User: The target is the regulatory protein RecX from Thermithiobacillus.

Target sequence: MDEMDSPMDSSGGGGQSPPMTPAEARQRALGWLARREHSEQELRRKLARLDCPAPVIDAVAAELVAEGLLSDERFAEMLSRTRFGRGFGPARVRAELRQKGVDEDTIAAYAKLGQAQMLRQAREALKKRFGSLPARDLKGRAQRARFLAYKGFPADVIFRVLDADDGEGCD

Starting nanobody, numbered sequentially along the chain: QVQLQESGGGLVQPGGSLRLSCAASGSISNIFPIGWYRQAPGKQREPVAISFGPGYPMYAEPVKGRFTISRDNAQNKVYLQMNSLKPEDTAVYYCWLDGFFSEGDSWGQGTQVTVSS

Folding the sequences together gives this model.
Amino acid sequence: MDEMDSPMDSSGGGGQSPPMTPAEARQRALGWLARREHSEQELRRKLARLDCPAPVIDAVAAELVAEGLLSDERFAEMLSRTRFGRGFGPARVRAELRQKGVDEDTIAAYAKLGQAQMLRQAREALKKRFGSLPARDLKGRAQRARFLAYKGFPADVIFRVLDADDGEGCD
Amino acid sequence: QVQLQESGGGLVQPGGSLRLSCAASGSISNIFPIGWYRQAPGKQREPVAISFGPGYPMYAEPVKGRFTISRDNAQNKVYLQMNSLKPEDTAVYYCWLDGFFSEGDSWGQGTQVTVSS
Repeated sequence: MDEMDSPMDSSGGGGQSPPMTPAEARQRALGWLARREHSEQELRRKLARLDCPAPVIDAVAAELVAEGLLSDERFAEMLSRTRFGRGFGPARVRAELRQKGVDEDTIAAYAKLGQAQMLRQAREALKKRFGSLPARDLKGRAQRARFLAYKGFPADVIFRVLDADDGEGCD
Repeated sequence: QVQLQESGGGLVQPGGSLRLSCAASGSISNIFPIGWYRQAPGKQREPVAISFGPGYPMYAEPVKGRFTISRDNAQNKVYLQMNSLKPEDTAVYYCWLDGFFSEGDSWGQGTQVTVSS
């Protein structure tokens, strides 16, 4: 069945090939790392999808970590910076790092954003999505709150932004 | 996934009171927004009361001063106290919580509230 036309990267073999050797696994991993940082778990999963034997995956990942070519810390820094730059809040970044297998100490060190920066980023995200007019009715406020929660901002930031943008409340 | 089950609906006379309860199958301690929607026959489902965080409730204008949302995190329950009920409050009431990231919203099955003489 060769109707699947989009192989992952330029891999040369199908599922019937001989088991991947350590040299082949290393060469594939170096190619991916040359394009961007990876978490250890992400790299392991990519090799597993190519049917790389688990002992080979273990050995190659350990090698690349020891050589400083594979680093959960650099991956966490890169992902956090990229996501914060795109307007996501820390809860979204922390969830994504957990999904990629980064440990909690590393997550705590990199997936953080100061209160002032959170407020600025949340306001900019609202402006891009909903324009400059605040919502005064429950439906509009709920929609905006759901959006900011989806972006990963905590409730106190969300509510502060929504109250500031609503203007003066009427009694 | 967190599953929601409403209770406490029924038939009540105008001016009466009901308390709706929503039991969650898992922890709701840090889930925001969370709240109540309603749907009258032939109308779209609309928000009634939403908690955006501790101390941050918001209410639809027709229910302000009459309805109060609250929650009990230890029992994983959300409540809607409905006082001074009017015939126009007749609807199916749904408990709702916002999903995290990839899973979408969670809705209960609904509980019927009928306000009639």

Model: Every structure and outcome here comes from a structure prediction model, and none rests on a binding measurement.

User: What happens with M58E in the binder's CDR2, together with D98S, F101L and E103L in CDR3?

Model: This design is superior by the score and becomes the running best. Met58 lies against the target's Leu138 and Arg141; Glu58 gives up the leucine but adds a salt bridge to the arginine. Ser98 stays against target Arg146 without the aspartate's salt bridge. Where Phe101 only grazes target Arg92, Leu101 rests on Ala91 and Arg92 and makes a backbone hydrogen bond to the latter. Leu103 brushes target Tyr150, whereas Glu103 has no stable partner. The changes arrive together, so none earns the credit alone.

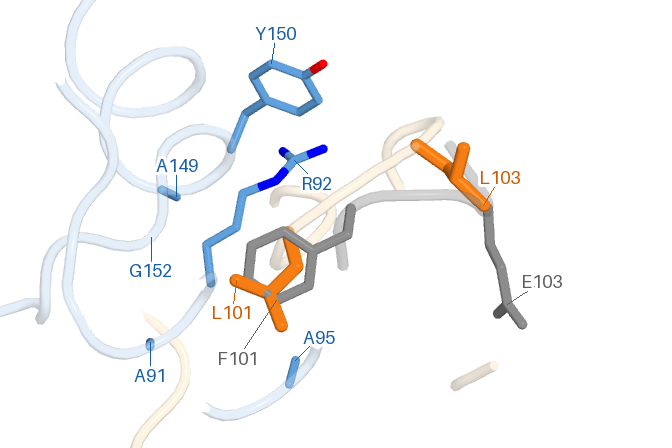
F101L and E103L near Ala91, Arg92 and Tyr150, with old side chains gray, new ones orange and target residues blue. Here and below, any dashes link polar atoms that lie close in one sampled model; the description keeps to bonds found in a majority of the models.

User: What about E58W with F100L?

Model: The pair is far inferior by the score and is dropped. Tryptophan cannot replace Glu58's salt bridge to target Arg141, and leucine removes the CDR3 ring that touches target Ala91. Either loss could matter, but the variant has no reliable predicted placement, so its contacts are unknown.

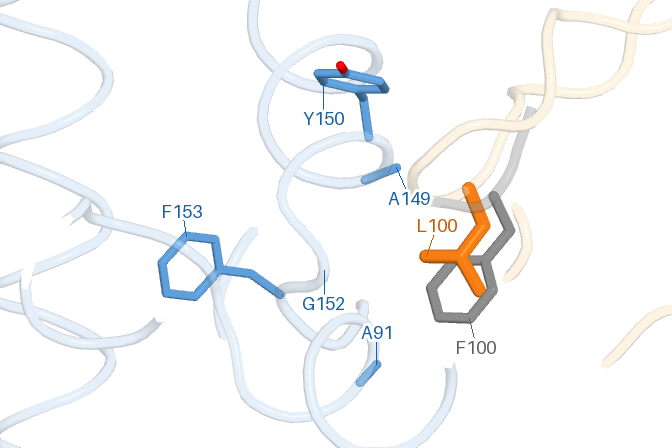
F100L laid onto the earlier pose, near target Ala91, Ala149 and Phe153.

User: How do E58I, Y59Q, F100Y and L101N fare together?

Model: By the score they are far inferior, and the running best stands. Ile58 lacks the charge to pair with target Arg141, while Gln59 replaces a tyrosine that skims target Leu138. Tyr100 and Asn101 add polar groups where the binder meets target Ala91 and Arg92. Again the model cannot place the binder with confidence, so blame cannot be assigned.

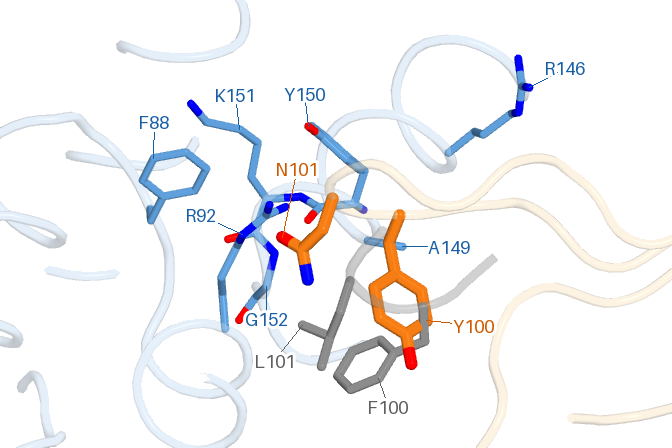
L101N and F100Y laid onto the earlier pose, near target Phe88, Arg92 and Tyr150.

User: And D105Q alone, in CDR3?

Model: It is superior by the score and is carried forward. Asp105 forms a salt bridge with target Arg146, which Gln105 touches only lightly. Elsewhere, binder Ile50 gains contact with target Ala142, and binder Phe100 leaves Ala91. These contacts do not readily explain the gain, but the salt bridge appears dispensable.

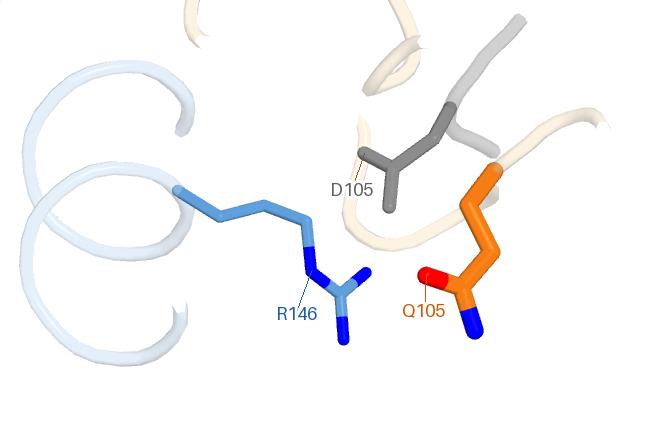
D105Q beside target Arg146.

User: What does Y56R in CDR2 do when paired with F100P?

Model: The result is inferior by the score, so neither is kept. Tyr56 lies against target Phe159, but Arg56 finds no lasting partner here. Pro100 just reaches target Ala91, replacing a phenylalanine with no stable contact in the running best. The binder shifts, its Pro33 and Ser98 leaving target Arg146 and its Leu101 no longer lying against Arg92. Proline's restricted backbone may reshape CDR3, though this step does not isolate it.

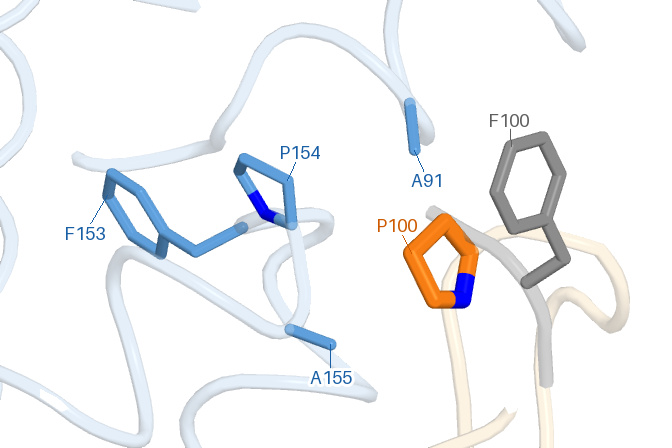
F100P near target Ala91 and Phe153, with the old binder laid onto the new pose.

User: How does L103H compare?

Model: It comes out inferior by the score, and Leu103 stays. Both residues make a backbone hydrogen bond to target Arg146 and lie against Tyr150, and histidine even adds a hydrogen bond to that tyrosine. One possible reading is that the added bond does not repay the cost of taking a polar ring out of water.

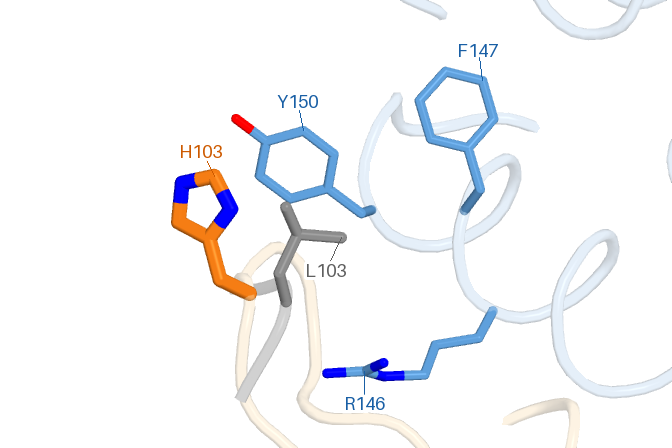
L103H beside target Arg146, Phe147 and Tyr150.

User: What about N30S, Y56R, L103E and Q105E?

Model: That combination is inferior by the score and is set aside. Position 30, in CDR1, has no regular target contact before or after, and Arg56 loses the tyrosine's contact with target Phe159. Glu103 keeps the backbone bond to target Arg146 but puts a charge against Tyr150. Glu105 restores a salt bridge to Arg146, which does not rescue the set.

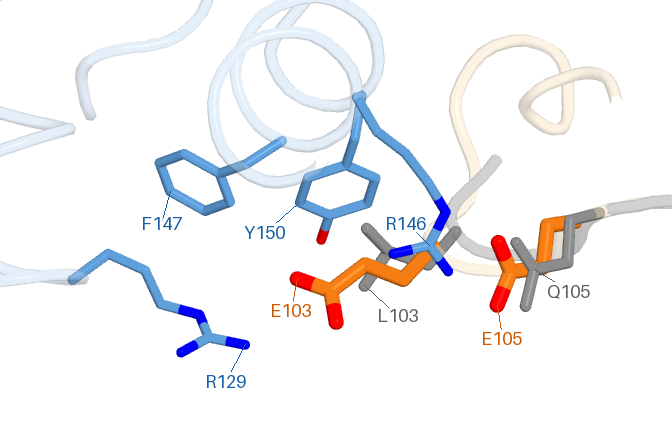
L103E and Q105E near target Arg129, Arg146 and Tyr150.

User: And N30S with L103I?

Model: By the score this is inferior, leaving the running best unchanged. Ser30, like Asn30, does not engage the target. Ile103 still meets target Tyr150 but loses the backbone hydrogen bond to Arg146, and binder Ile50 parts from target Ala142. Isoleucine branches closer to the backbone than leucine, which may hinder the loop's fit, although N30S cannot be excluded.

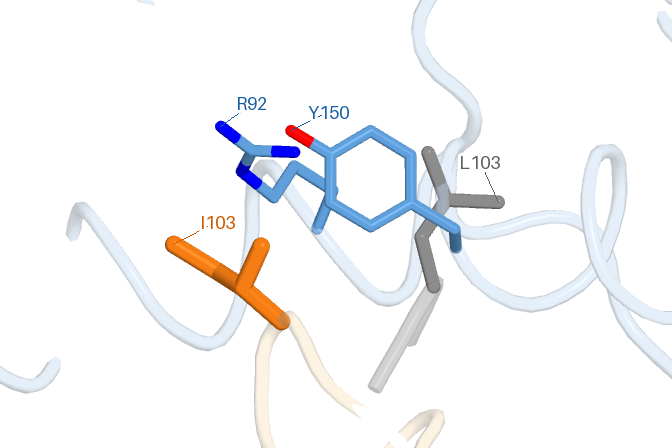
L103I near target Arg92 and Tyr150, with the old binder laid onto the new pose.

User: What comes of P33G in CDR1 together with Y56R?

Model: The pair is superior by the score, and both join the running best. Gly33 gives up proline's contacts with target Ala145 and Arg146. Its neighbor Phe32 takes them over, leaving target Ala155 and also reaching Phe159. Arg56 now lies against Phe159, as the tyrosine does, and adds a salt bridge to target Asp163, despite the nearby positive charge of target Arg141. Since Y56R also appears in inferior designs, glycine may supply the room or flexibility for this arrangement, but neither change is tested alone.

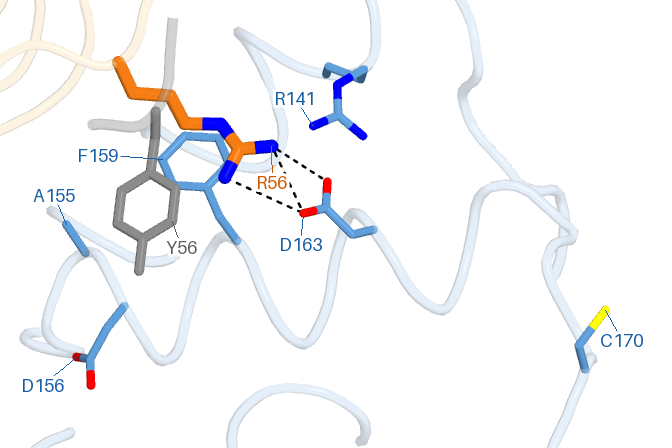
Y56R near target Arg141, Phe159 and Asp163.

User: What does F100P do by itself on this design?

Model: It is far inferior by the score and is rejected. In the current running best, Phe100 nestles against target Ala91, Ala149, Gly152 and Phe153. Proline holds none of these contacts, and binder Phe32 also loses target Ile158 and Phe159. Small residues such as alanine and glycine let a broad ring approach closely, and proline probably cannot cover the same surface.

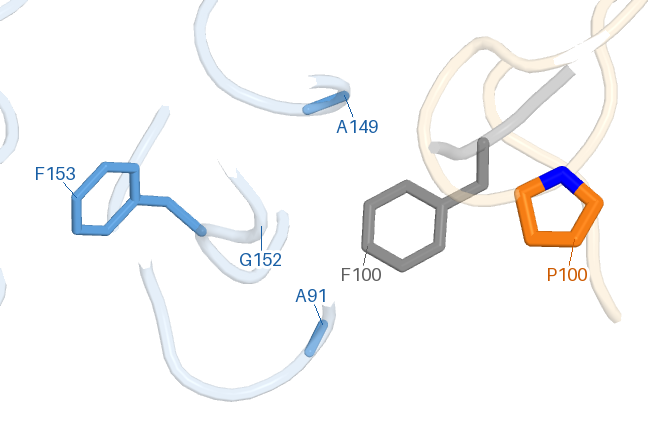
F100P near target Ala91, Ala149, Gly152 and Phe153.

User: How about G104D in CDR3?

Model: The score is about level, so Gly104 stays. Either residue only grazes target Arg146. Binder Phe52 loses target Leu138, while binder Arg56 loses both its salt bridge to Asp163 and its closeness to Arg141. The lost attraction and the relieved repulsion may roughly cancel.

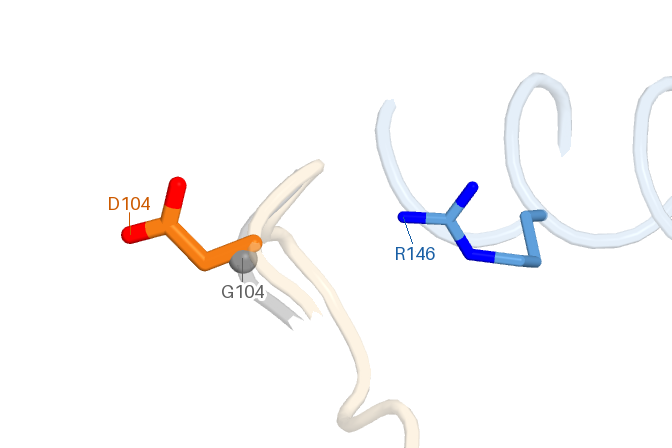
G104D beside target Arg146.

User: And S102T, in the same loop?

Model: It is roughly equal by the score and is not adopted. Serine and threonine both just brush target Tyr150, so the extra methyl group seems to have little to act on.

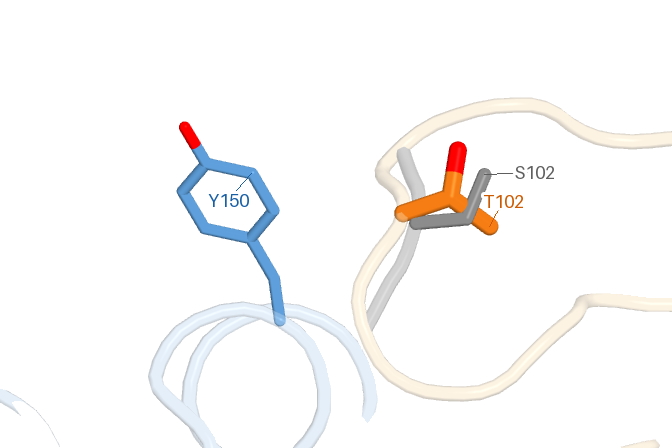
S102T beside target Tyr150.

User: What if P54G in CDR2 accompanies G104D?

Model: The score hardly moves, and the running best holds. Neither proline nor glycine at 54 engages the target, and Asp104, like the glycine it replaces, stays at the fringe of target Arg146. Binder Phe52 loses target Leu138 at no evident cost.

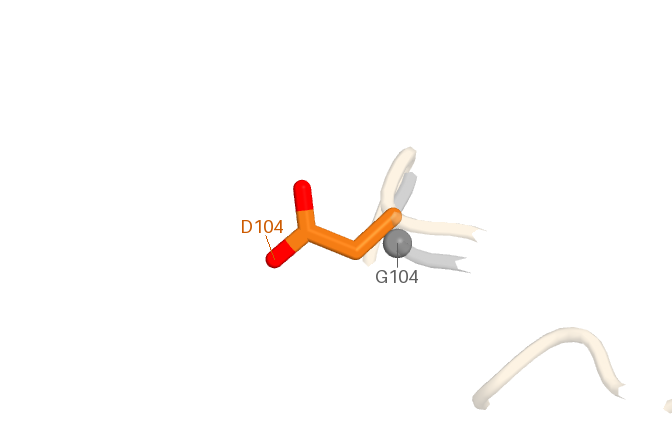
G104D, with no target residue close enough to draw.

User: How do E58F and F100I fare?

Model: They are far inferior by the score and are discarded. Phe58 trades the salt bridge with target Arg141 for nonpolar contact with Leu138 and Phe159, also removing a negative charge near target Asp163. Ile100 merely skims Ala91 and Ala149 in the target patch that Phe100 covers. Binder Phe32 also loses target Arg146 and Phe159. The new contacts at 58 apparently cannot offset these losses, though the two changes are not separated.

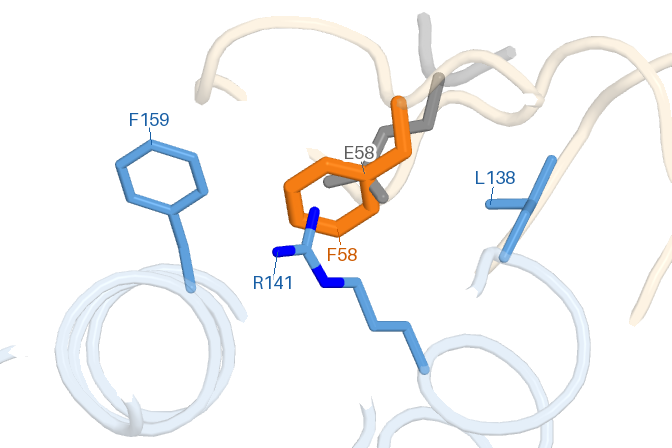
E58F near target Leu138, Arg141 and Phe159.

User: What about P54G alone?

Model: It is about even by the score, and Pro54 remains. The position has no lasting target contact either way. Binder Phe52 again lets go of target Leu138, suggesting that this contact matters little.

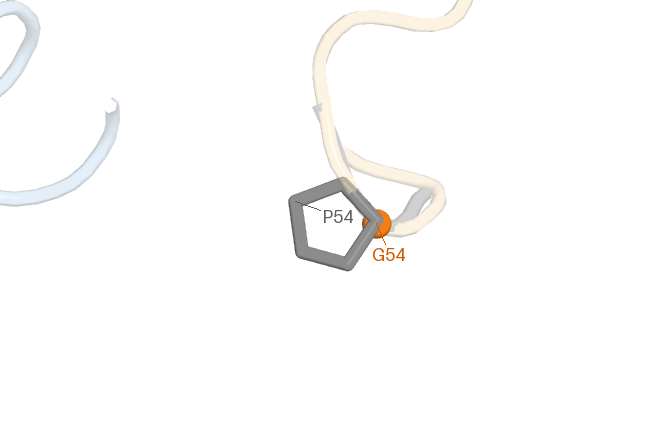
P54G, with no target residue near enough to show.

User: What does L101I do?

Model: By the score it is far inferior, so Leu101 is retained. Leucine rests on target Ala91 and Arg92, and its backbone hydrogen-bonds to the backbone of target Ala149. Isoleucine loses that bond and only grazes Ala91 and Ala95, while neighboring Phe100 loses target Phe153. Leucine and isoleucine match in size and are both nonpolar, so shape is the likely cause.

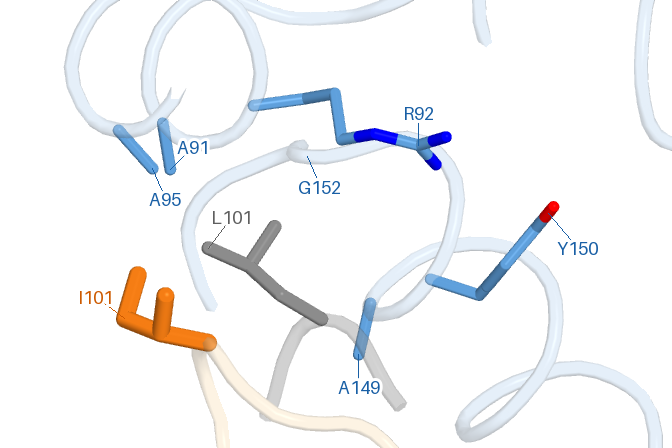
L101I near target Ala91, Arg92, Ala95 and Ala149.

User: And S98R?

Model: This change is far inferior by the score and is not kept. Ser98 sits against target Arg146 and hydrogen-bonds to it. With Arg98 the binder takes a different pose, the new side chain lying on target Ala34 and bonding to the backbone of Ala34 and Arg35. A long, positive side chain probably crowds and repels Arg146 in the earlier pose.

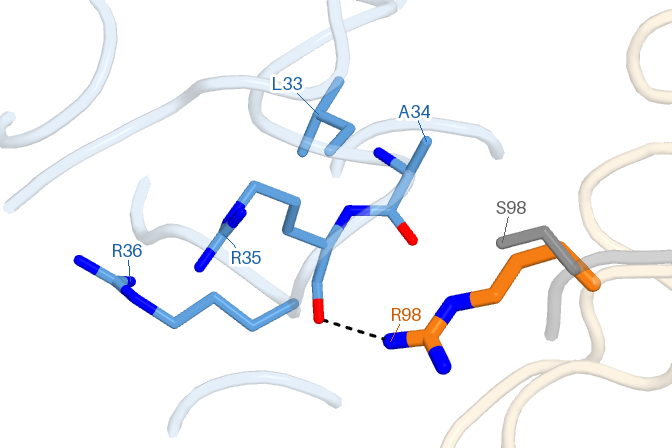
S98R near target Ala34 and Arg35, with the old binder laid onto the new pose.

User: Which design is best overall, and what does this target want from a binder?

Model: The best carries P33G, Y56R, M58E, D98S, F101L, E103L and D105Q. It is far superior to the start by the score, and its interface is predicted with confidence.

Its sequence: QVQLQESGGGLVQPGGSLRLSCAASGSISNIFGIGWYRQAPGKQREPVAISFGPGRPEYAEPVKGRFTISRDNAQNKVYLQMNSLKPEDTAVYYCWLSGFLSLGQSWGQGTQVTVSS

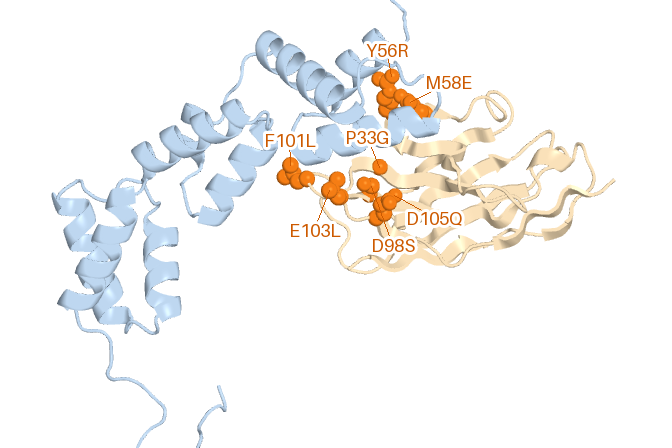
The final complex, with the target pale blue, the binder pale orange and side chains that differ from the start as orange spheres.

The predictions favor a CDR3 with precisely shaped nonpolar side chains: Phe100 over the target patch around Ala149 and Phe153, Leu101 against Ala91 and Arg92, and Leu103 on Tyr150, with both leucines also making backbone hydrogen bonds. Around target Arg146 they favor the binder's neutral Trp96, Ser98 and Gln105, with no salt bridge needed.

Beyond CDR3, binder Phe32 and Phe52 cover target Ala145 and Phe159, perhaps helped by glycine at 33, while binder Pro47 and Ile50 meet Leu138. The favored charge pairs are binder Glu58 with target Arg141 and binder Arg56 with target Asp163, although the first is never tested alone and the second can be lost with little effect.

The predictions argue against proline at binder position 100, isoleucine at 101, histidine at 103 and arginine at 98. They also disfavor every design that replaces Glu58 and Phe100 together. Positions 54, 102 and 104 tolerate the changes tried but gain nothing from them.